# Substitution log: a nanobody against bacterial ribosomal protein bL21

The target is the large ribosomal subunit protein bL21 from bacteria; the chain below may be one domain of it. The binder is a nanobody, a single antibody domain that grips its target mainly through three loops, CDR1, CDR2 and CDR3. Residues in both chains are numbered sequentially from the first one shown, not by an antibody scheme.

Target, bL21: MYAIIEAGGKQYKVSKDSVIDVEKLGCGPKDEITFDNVLLVANDNEVKIGAPFVLGAKVLAAVTRNFKGRKVLAFKFRRRKSSKSKKGHRQQLSRVKIKEIVLG

Binder, starting design: QVQLVESGGGLVQAGGSLRLSCAASGRTSSIFYMGWFRQAQGKEREFVATISRNDGRTYYTNSVKGRFTISRDDATNTVYLQMNSLKPEDTAIYYCAASNSYGSAGAYRPEFYNYWGQGTQVTVSS

Structure prediction before any mutation:
Amino acid sequence: MYAIIEAGGKQYKVSKDSVIDVEKLGCGPKDEITFDNVLLVANDNEVKIGAPFVLGAKVLAAVTRNFKGRKVLAFKFRRRKSSKSKKGHRQQLSRVKIKEIVLG
Amino acid sequence: QVQLVESGGGLVQAGGSLRLSCAASGRTSSIFYMGWFRQAQGKEREFVATISRNDGRTYYTNSVKGRFTISRDDATNTVYLQMNSLKPEDTAIYYCAASNSYGSAGAYRPEFYNYWGQGTQVTVSS
């Protein structure tokens, strides 16, 4: 069984025990959360497709870590062997482990 | 793990105003929605309003739009419902509710909410 969820404008294919990195959720490690924006749920026998969301479907998860991702620099700056340093922006992320996919 | 305490209910004449408060305590870091439901005598509990912590977006049932305003104080983990132009039909027990759900797909449904207060009575006399 897997689901496709939406978080932070991105989509993630998840199953039980999947680990994903999503945009910072604003909660701490060990917090339990629910992803309610479920676009699709699939198992061996059927696929439920949302319009746009599968109502009653939930994806239970636990936050394991909050961190800053790698610096993101414009590609053309990185290719110019420049002596100038450029301030990078690091995306703030939350790492979550999927505990359960629940159908309503 | 999360406790919700409502206050501000009471008796008011039609056309009047009340402000409900709900303070959340305990492990509130994963609470993404706080809102209000109500239950009139002999009726099912119905959605009133909710507010998202992350973007401040608000949602209202149609019968209260323009009259009720939900707001949140992040510093105190308190949500408020300002109820203006009250009607006898607004008479109900008002329940605070809180959710650890990140998305908003089901935010109008009671099943979306993990934690509930004990309720506060609002009575609007004609």

A structure prediction model produced every structure and every binding outcome on this page; none was measured. Each step changed one or two residues in the best design so far, called the parent.

## The site

The modelled site on bL21 was a strand running from Lys30 to Phe35, with Ala7 and Lys58 on other strands and loops around Leu25 to Cys27, Asp36, Asn37 and Phe53. It mixed greasy side chains (Leu25, Ile33, Phe35, Phe53) with acidic ones (Asp31, Glu32, Asp36) and plenty of exposed backbone.

In the starting design, CDR1 of the binder held one end. Its Arg27 formed a salt bridge with target Asp31, Ser29 hydrogen-bonded to the same aspartate, Ser30 rested against it, and Phe32 sat on Leu25, Cys27 and Ile33. From CDR2, the side chain of Arg53 hydrogen-bonded to the backbone of Gly26. CDR3 did the most. Asn100 and Tyr102 paired backbone to backbone with Thr34, and the Tyr102 ring covered Ala7, Leu25 and Phe35. The backbone of residues 104 to 106 hydrogen-bonded to Asp36 and Asn37, while Ala105 also nestled against Phe53. Phe112 lay on Asp36.

## 1. G103P

Modeling suggested that, upon G103P, the binder lost a great deal of its affinity for the target. Gly103 sat in the middle of CDR3, just before the backbone contacts to Asp36 and Asn37, and made only marginal contact itself with Thr34, Asp36 and Asn37. The model could not place Pro103 reliably. Proline is far more rigid than glycine, so the loop probably could not keep its shape. The starting design remained the parent.

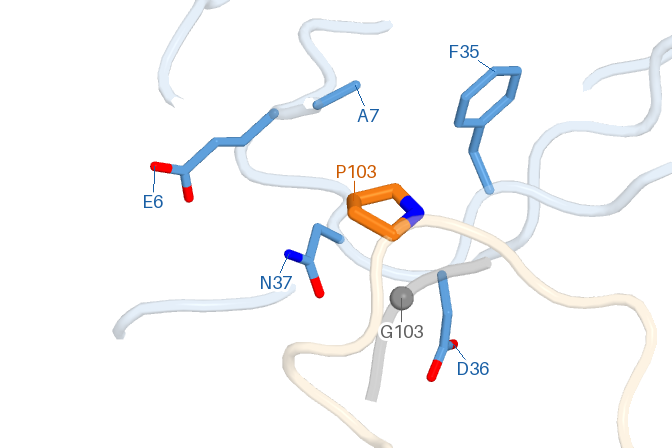
Close-up of G103P, with the old side chain in gray, the new one in orange and target residues Glu6, Ala7, Phe35, Asp36 and Asn37 in blue. These views use one predicted model apiece and draw its polar contacts as dashes; a bond that most other predictions lack is treated as absent in the text.

## 2. G103Y

With G103Y, the predicted hold of the binder on the target loosened severely. The position was the same slight turn of CDR3 near target residues Thr34, Asp36 and Asn37. Tyrosine often serves well in binding loops, but here the model found no dependable position for it. Glycine has no side chain, and a large ring probably had no room in its place. The parent was unchanged.

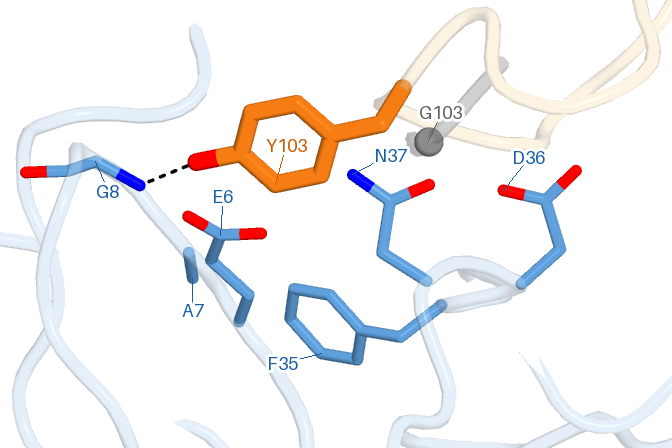
Close-up of G103Y beside target residues Glu6, Ala7, Gly8, Phe35, Asp36 and Asn37.

## 3. S29Y and N54K

Once S29Y and N54K were in the sequence, affinity was predicted to be much lower. In the parent, the CDR1 residue Ser29 hydrogen-bonded to target Asp31, while Asn54 in CDR2 only grazed Leu25. Neither Tyr29 nor Lys54 received a trustworthy placement. The bulk of tyrosine may have disturbed the small serine's site, but with two substitutions made together this step could not say which did the harm. The parent stayed as it was.

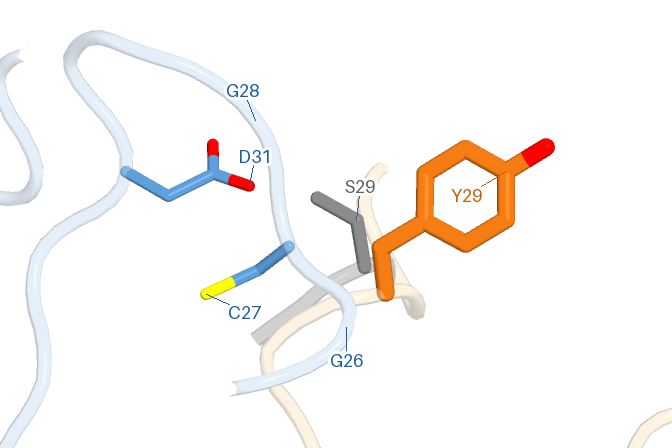
Close-up of S29Y beside target residues Gly26, Cys27, Gly28 and Asp31.

## 4. S29Y

Were the binder to take on S29Y, the predicted result would be a heavy loss of binding. This was the CDR1 half of the previous pair on its own, so the tyrosine was enough to cause a large drop without any change at position 54. Ser29's hydrogen bond to target Asp31 was no longer seen in a reliable pose. Tyrosine also carries a hydroxyl, so size is the likelier problem than polarity. The parent was kept.

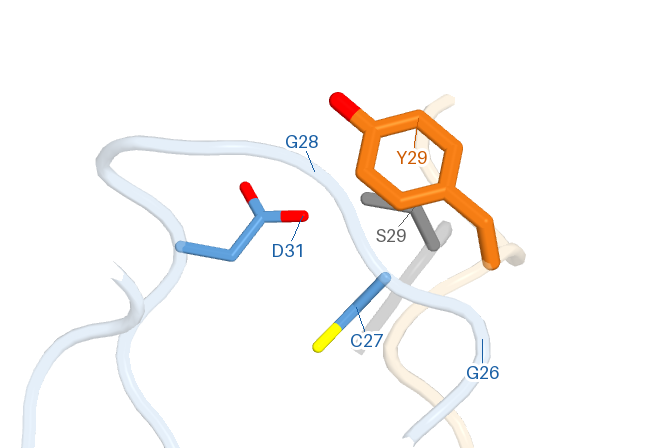
Close-up of S29Y, made alone, beside target residues Gly26, Cys27, Gly28 and Asp31.

## 5. S30H and F32W

The entry for S30H and F32W listed their joint effect on binding as strongly unfavorable, by prediction. Both residues were in CDR1. Ser30 lay against target Asp31, and Phe32 filled a greasy patch made by Leu25, Cys27 and Ile33. Neither His30 nor Trp32 could be positioned with confidence. Both replacements are larger than the originals, and a snug site may not have accommodated them, though their separate effects were not tested. The parent did not change.

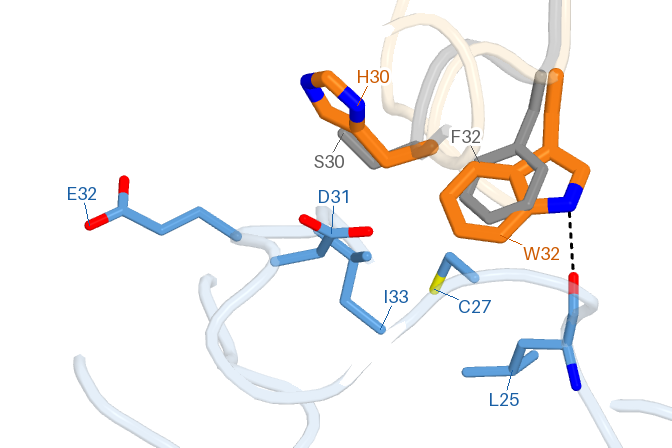
Close-up of S30H and F32W beside target residues Leu25, Cys27, Asp31, Glu32 and Ile33.

## 6. S104N

The S104N variant was predicted to bind the target more avidly than the parent. In CDR3, the backbone of Ser104 hydrogen-bonded to target Asn37. Asn104 kept that bond, and its side chain added another to the same residue. Asparagine's longer amide group probably reached a polar partner that serine did not. As the only substitution in this step, S104N can be credited with the gain. It was carried forward, and the design containing it became the parent.

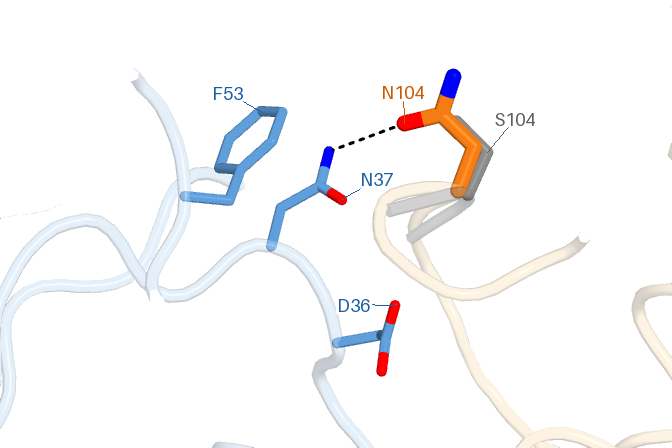
Close-up of S104N beside target residues Asp36, Asn37 and Phe53.

## 7. N100Y and A105D

Modeling suggested that, upon N100Y and A105D, the binder lost a great deal of its affinity for the target. Asn100 had hydrogen-bonded to Thr34 and to the backbone of Glu32, and had rested on Ile33. Ala105 had tucked against Asp36, Asn37 and Phe53. The model gave no credible placement for either new residue. Asp105 would bring a negative charge close to the target's own Asp36, a likely source of repulsion, but the share owed to each substitution is unknown. The parent remained in place.

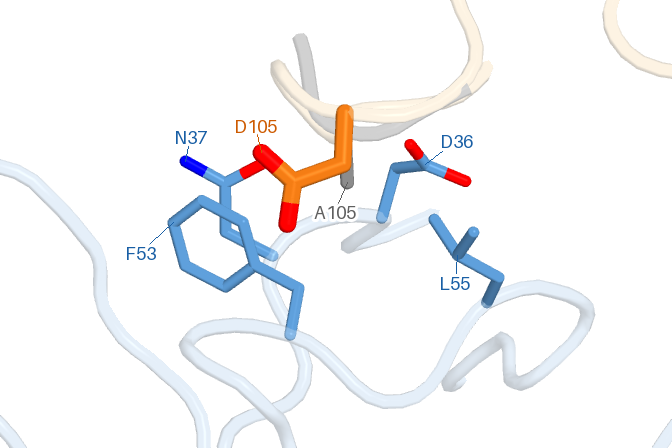
Close-up of A105D, laid onto the earlier design's pose, beside target residues Asp36, Asn37, Phe53 and Leu55.

## 8. S30A and N100R

With S30A and N100R, the predicted hold of the binder on the target tightened. Ala30 kept its contact with target Asp31 and added one with Cys27, which suits a small, nonpolar side chain. Arg100 still hydrogen-bonded through its side chain to the backbone of Glu32 and kept the backbone pairing with Thr34, but the contact with Ile33 and the side-chain bond to Thr34 disappeared. Arginine's positive charge may also have suited a stretch of target containing Asp31 and Glu32. The pair was carried forward together into the new parent, so the gain cannot be divided between them.

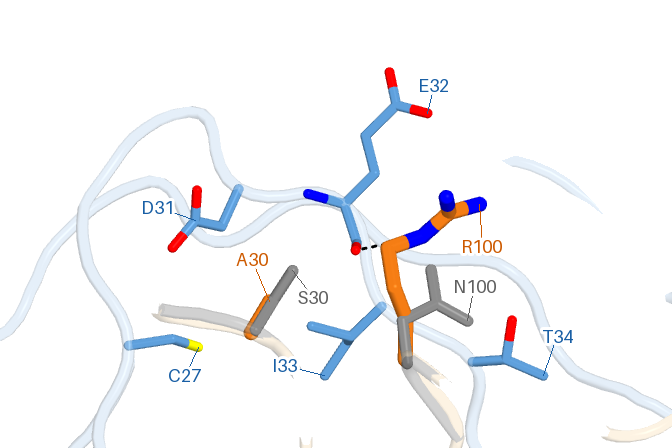
Close-up of S30A and N100R beside target residues Cys27, Asp31, Glu32, Ile33 and Thr34.

## 9. S101N

Once S101N was in the sequence, affinity was predicted to be much lower. Ser101 in CDR3 had only brushed target residues Thr34 and Asp36. Asn101 settled more fully against both, and the backbone of Gly103 gained a hydrogen bond to Asp36. On the other side of the interface, Ala30 lost its contact with Cys27. That one loss hardly accounts for so large a drop, and the contacts leave the result unexplained. The parent was retained.

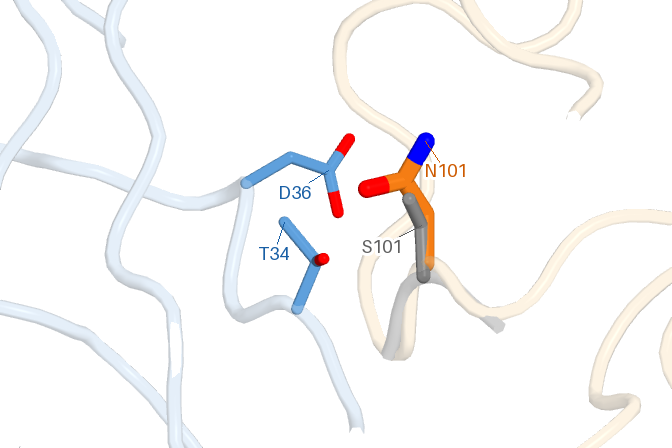
Close-up of S101N beside target residues Thr34 and Asp36.

## 10. S101F and F112L

Were the binder to take on S101F and F112L, the predicted result would be a severe loss of binding. Ser101 was a small residue near target Thr34 and Asp36, and Phe112, at the far end of CDR3, lay against Asp36. The model could not settle either replacement. One substitution added a bulky ring where a small residue had been, and the other removed a ring that was in use; either could have upset the loop. The parent stood.

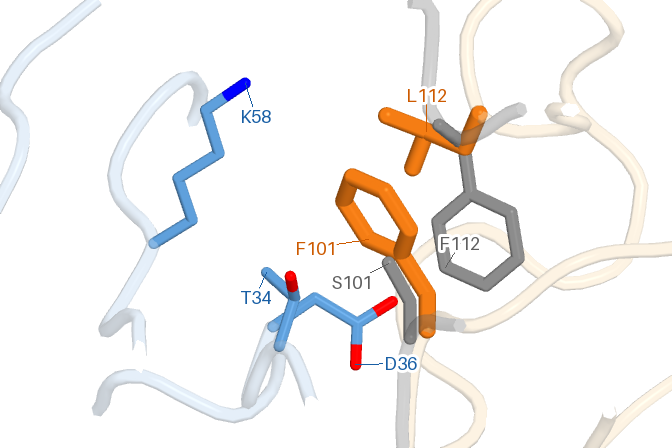
Close-up of S101F and F112L beside target residues Thr34, Asp36 and Lys58.

## 11. R53H and G103N

The entry for R53H and G103N listed their joint effect on binding as strongly unfavorable, by prediction. In the parent, the side chain of Arg53 in CDR2 hydrogen-bonded to the backbone of target residues Leu25 and Gly26. Gly103 lightly touched Asp36 and Asn37. Neither His53 nor Asn103 had a dependable position. Histidine is shorter than arginine and may not have spanned the same gap, but the step does not separate that from the change at the glycine. The parent was left alone.

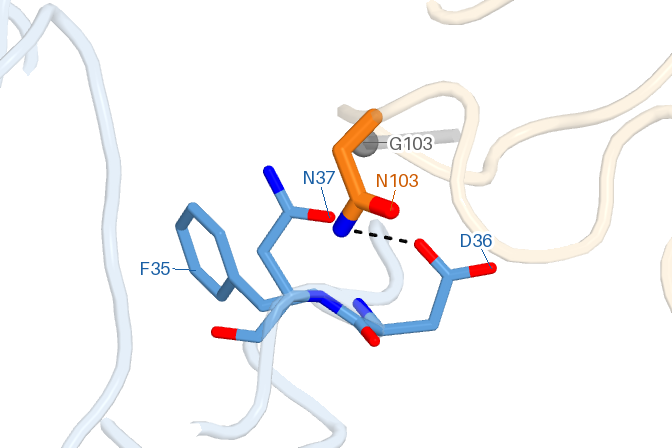
Close-up of G103N beside target residues Phe35, Asp36 and Asn37.

## 12. S29Y and R109K

The S29Y and R109K variant was predicted to bind the target far less avidly than the parent. This time the model did place Tyr29, which rested on target Cys27 and Asp31 but lacked the hydrogen bond that Ser29 had made to Asp31. Arg53 also lost its bond to the backbone of Gly26. Arg109 had only skimmed Leu55, and Lys109 found no lasting contact. The tyrosine's bulk probably pushed on its surroundings, though R109K was not tested alone. The parent was not replaced.

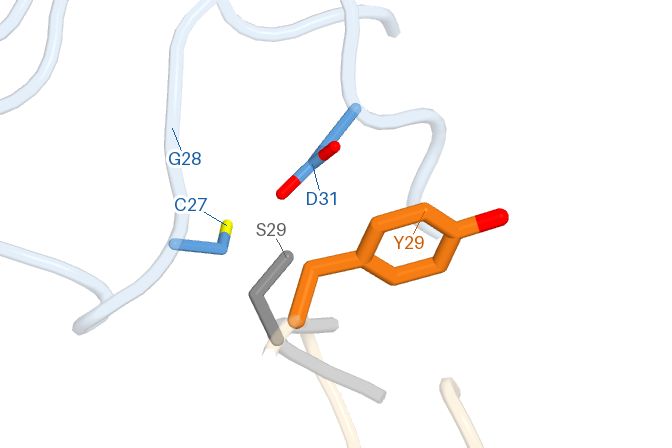
Close-up of S29Y beside target residues Cys27, Gly28 and Asp31.

## 13. R100Y and F112L

Modeling suggested that, upon R100Y and F112L, the binder lost a great deal of its affinity for the target. Arg100 had used its side chain to hydrogen-bond to the backbone of Glu32 and its backbone to pair with Thr34, while Phe112 had covered Asp36. Neither new side chain was placed convincingly. Tyrosine lacks arginine's positive charge, which may have mattered beside Glu32, but the loss of the Phe112 ring is an equally open explanation. The parent was unaltered.

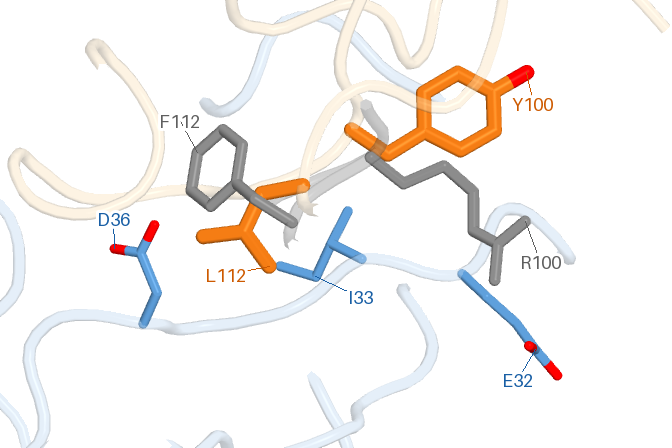
Close-up of R100Y and F112L beside target residues Glu32, Ile33 and Asp36.

## 14. N54R and Y102D

With N54R and Y102D, the predicted hold of the binder on the target loosened. Arg54 looked productive: its side chain hydrogen-bonded to the backbone of Lys24, and it lay on Leu25. Asp102 kept the backbone bonds to Thr34 and Asp36 but touched only Phe35, where the tyrosine ring had also covered Ala7 and Leu25. Arg53 lost its bond to the backbone of Leu25, while Ser101 gained contact with Thr34. A small, charged side chain is a poor substitute for an aromatic ring on a greasy surface, which probably outweighed the new CDR2 contacts. The parent was kept.

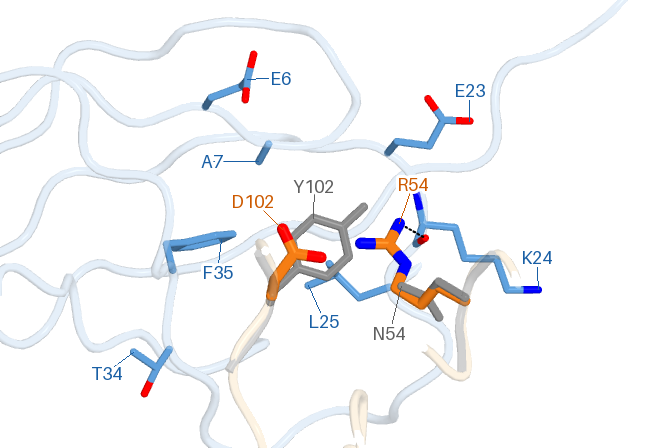
Close-up of N54R and Y102D beside target residues Glu6, Ala7, Glu23, Lys24, Leu25, Thr34 and Phe35.

## 15. A30S and N54R

Once A30S and N54R were in the sequence, affinity was predicted to be lower. Ser30 still met target Asp31 but gave up the contact with Cys27 that Ala30 had made. Arg54 found no stable partner on the target this time, and Arg100 lost its side-chain bond to the backbone of Glu32. Serine's polar hydroxyl may suit the spot by Cys27 less well than a plain methyl group, but the two substitutions were not separated. The parent carried on.

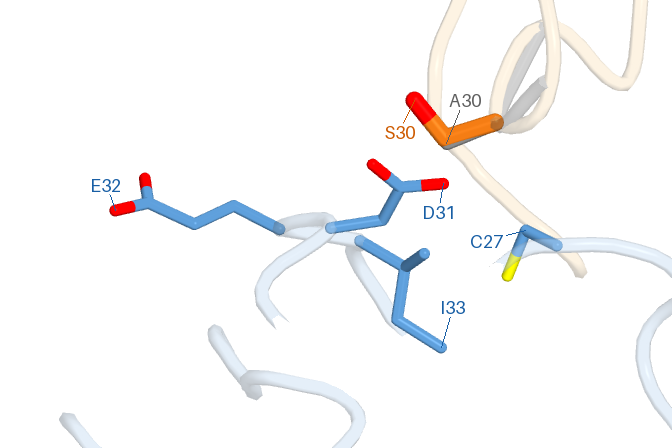
Close-up of A30S beside target residues Cys27, Asp31, Glu32 and Ile33.

## 16. S101T and A107V

Were the binder to take on S101T and A107V, the predicted result would be an improvement in binding. Thr101 rested firmly on target Thr34 and Asp36, which Ser101 had only brushed, and the backbone of Asn104 gained a hydrogen bond to Asp36. Val107, like Ala107 before it, did not touch the target. Threonine's additional methyl group probably filled a little more space, but any indirect help from Val107 was not tested. Both substitutions went forward in the new parent.

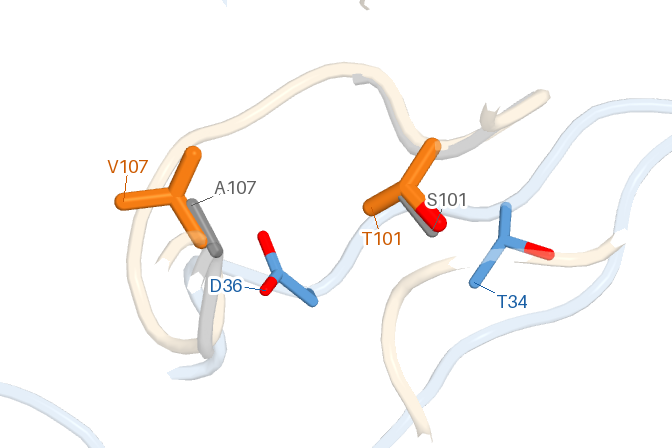
Close-up of S101T and A107V beside target residues Thr34 and Asp36.

## 17. A30K

The entry for A30K listed its predicted effect on binding as unfavorable. Lys30 kept contact with target Asp31 but lost Cys27. A positive charge next to an aspartate might have been expected to help, yet no salt bridge appeared. The long side chain probably fitted this small site less well than alanine did. No other residue was changed, so the drop belongs to the lysine. The parent stayed in use.

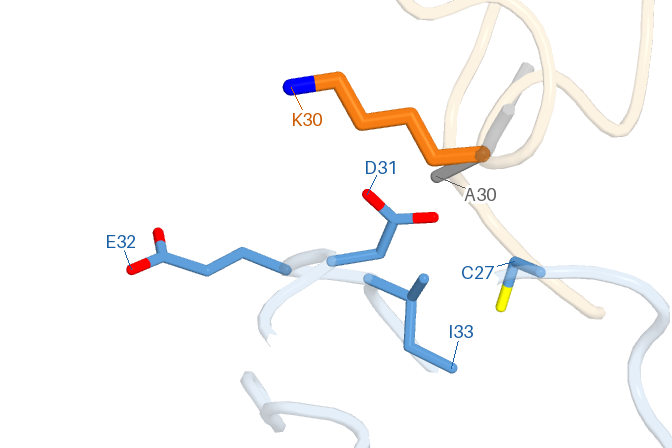
Close-up of A30K beside target residues Cys27, Asp31, Glu32 and Ile33.

## 18. R100T and A105S

The R100T and A105S variant was predicted to bind the target less avidly than the parent. Thr100 kept the backbone pairing with Thr34 but lost the side-chain bond to the backbone of Glu32, probably because threonine is much shorter than arginine. Ser105 gained hydrogen bonds from its side chain to Asp36 and to that residue's backbone, kept its contact with Phe53, and no longer rested on Asn37. The added bonds did not make up the difference, and the separate contributions are unknown. The parent was retained.

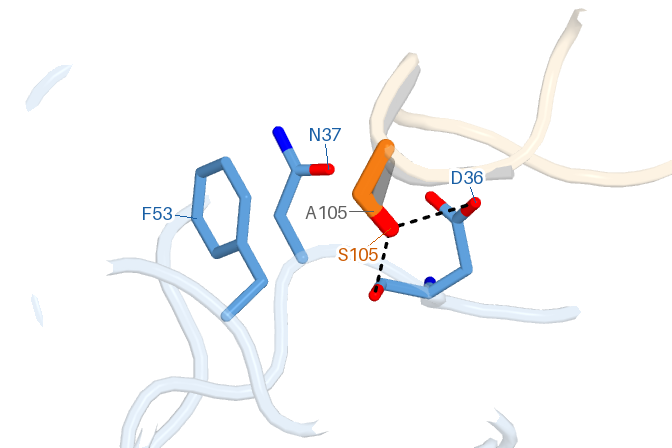
Close-up of A105S beside target residues Asp36, Asn37 and Phe53.

## 19. S29R and A30L

Modeling suggested that, upon S29R and A30L, the binder lost a great deal of its affinity for the target. Arg29 formed a salt bridge with Asp31 and touched Cys27, while Leu30 kept Asp31 but lost Cys27. Elsewhere, Arg53 lost its bond to the backbone of Gly26, and Arg100 lost its backbone pairing with Thr34. Two larger side chains in neighboring positions probably shifted CDR1 enough to cost contacts in the other loops. The parent was not changed.

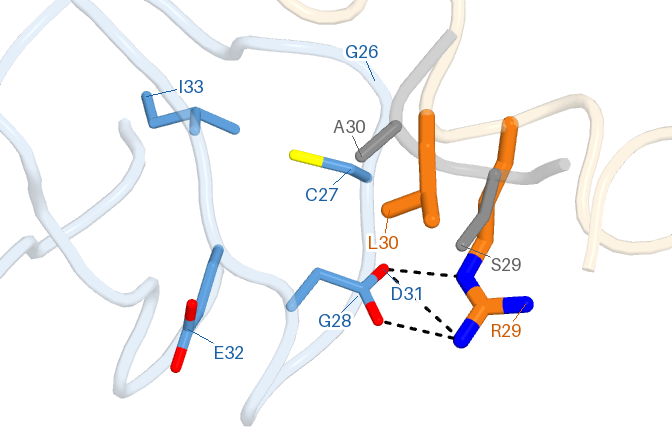
Close-up of S29R and A30L beside target residues Gly26, Cys27, Gly28, Asp31, Glu32 and Ile33.

## The final design

The best design was the parent from step 16, carrying S30A, N100R, S101T, S104N and A107V. It was predicted to bind far better than the starting design, and the model was confident of its interface.

Binder, final design: QVQLVESGGGLVQAGGSLRLSCAASGRTSAIFYMGWFRQAQGKEREFVATISRNDGRTYYTNSVKGRFTISRDDATNTVYLQMNSLKPEDTAIYYCAASRTYGNAGVYRPEFYNYWGQGTQVTVSS

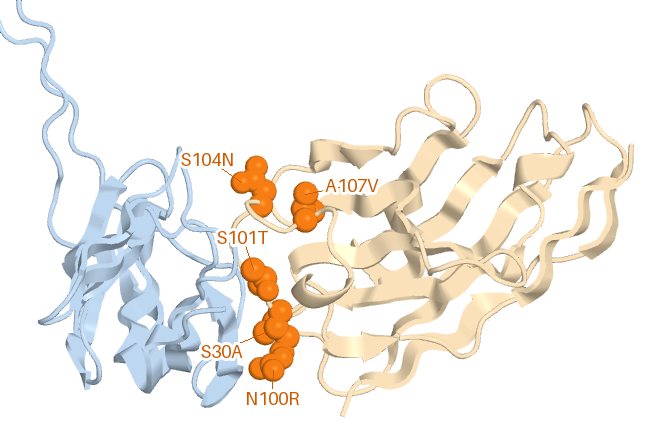
The whole final complex, with the target in pale blue, the binder in pale orange and the side chains that differ from the start as orange spheres.

## What this target wants from a binder

The predictions favor a binder whose CDR3 lies along the target strand at Glu32 to Thr34 and continues to Asp36 and Asn37, with CDR1 and CDR2 holding the Leu25 to Asp31 side.

In CDR1, position 29 favors a small polar residue that can bond to Asp31: tyrosine was unfavorable alone, and arginine was unfavorable alongside A30L despite its salt bridge. Position 30 favors alanine. Lysine was worse alone, and serine and leucine were worse in pairs; all three lost Cys27. Phe32 on Leu25 and Ile33 is best left in place, although its only replacement was tested alongside another change.

In CDR2, Arg53 is worth keeping for its reach to the backbone of Leu25 and Gly26. Arginine at position 54 brought no predicted benefit in either pairing.

In CDR3, position 100 seems to favor a long, positive side chain that reaches the backbone of Glu32, though every test there was paired. Position 101 favors threonine, with A107V as an untested partner; asparagine touched the same residues and still did badly, so contact alone is not a guide. Position 102 calls for an aromatic ring over Ala7, Leu25 and Phe35. Position 103 should stay glycine, since proline and tyrosine each failed alone in the predictions. Asparagine at 104 is the clearest single gain, through its side-chain bond to Asn37. Small, uncharged alanine suits position 105, and Phe112 is a sensible residue to keep on Asp36, though both lessons come only from paired changes.

Above all, the predictions warn against adding bulk to the tight spots at positions 29, 30 and 103, and against trading established contacts for a new charge or hydrogen bond.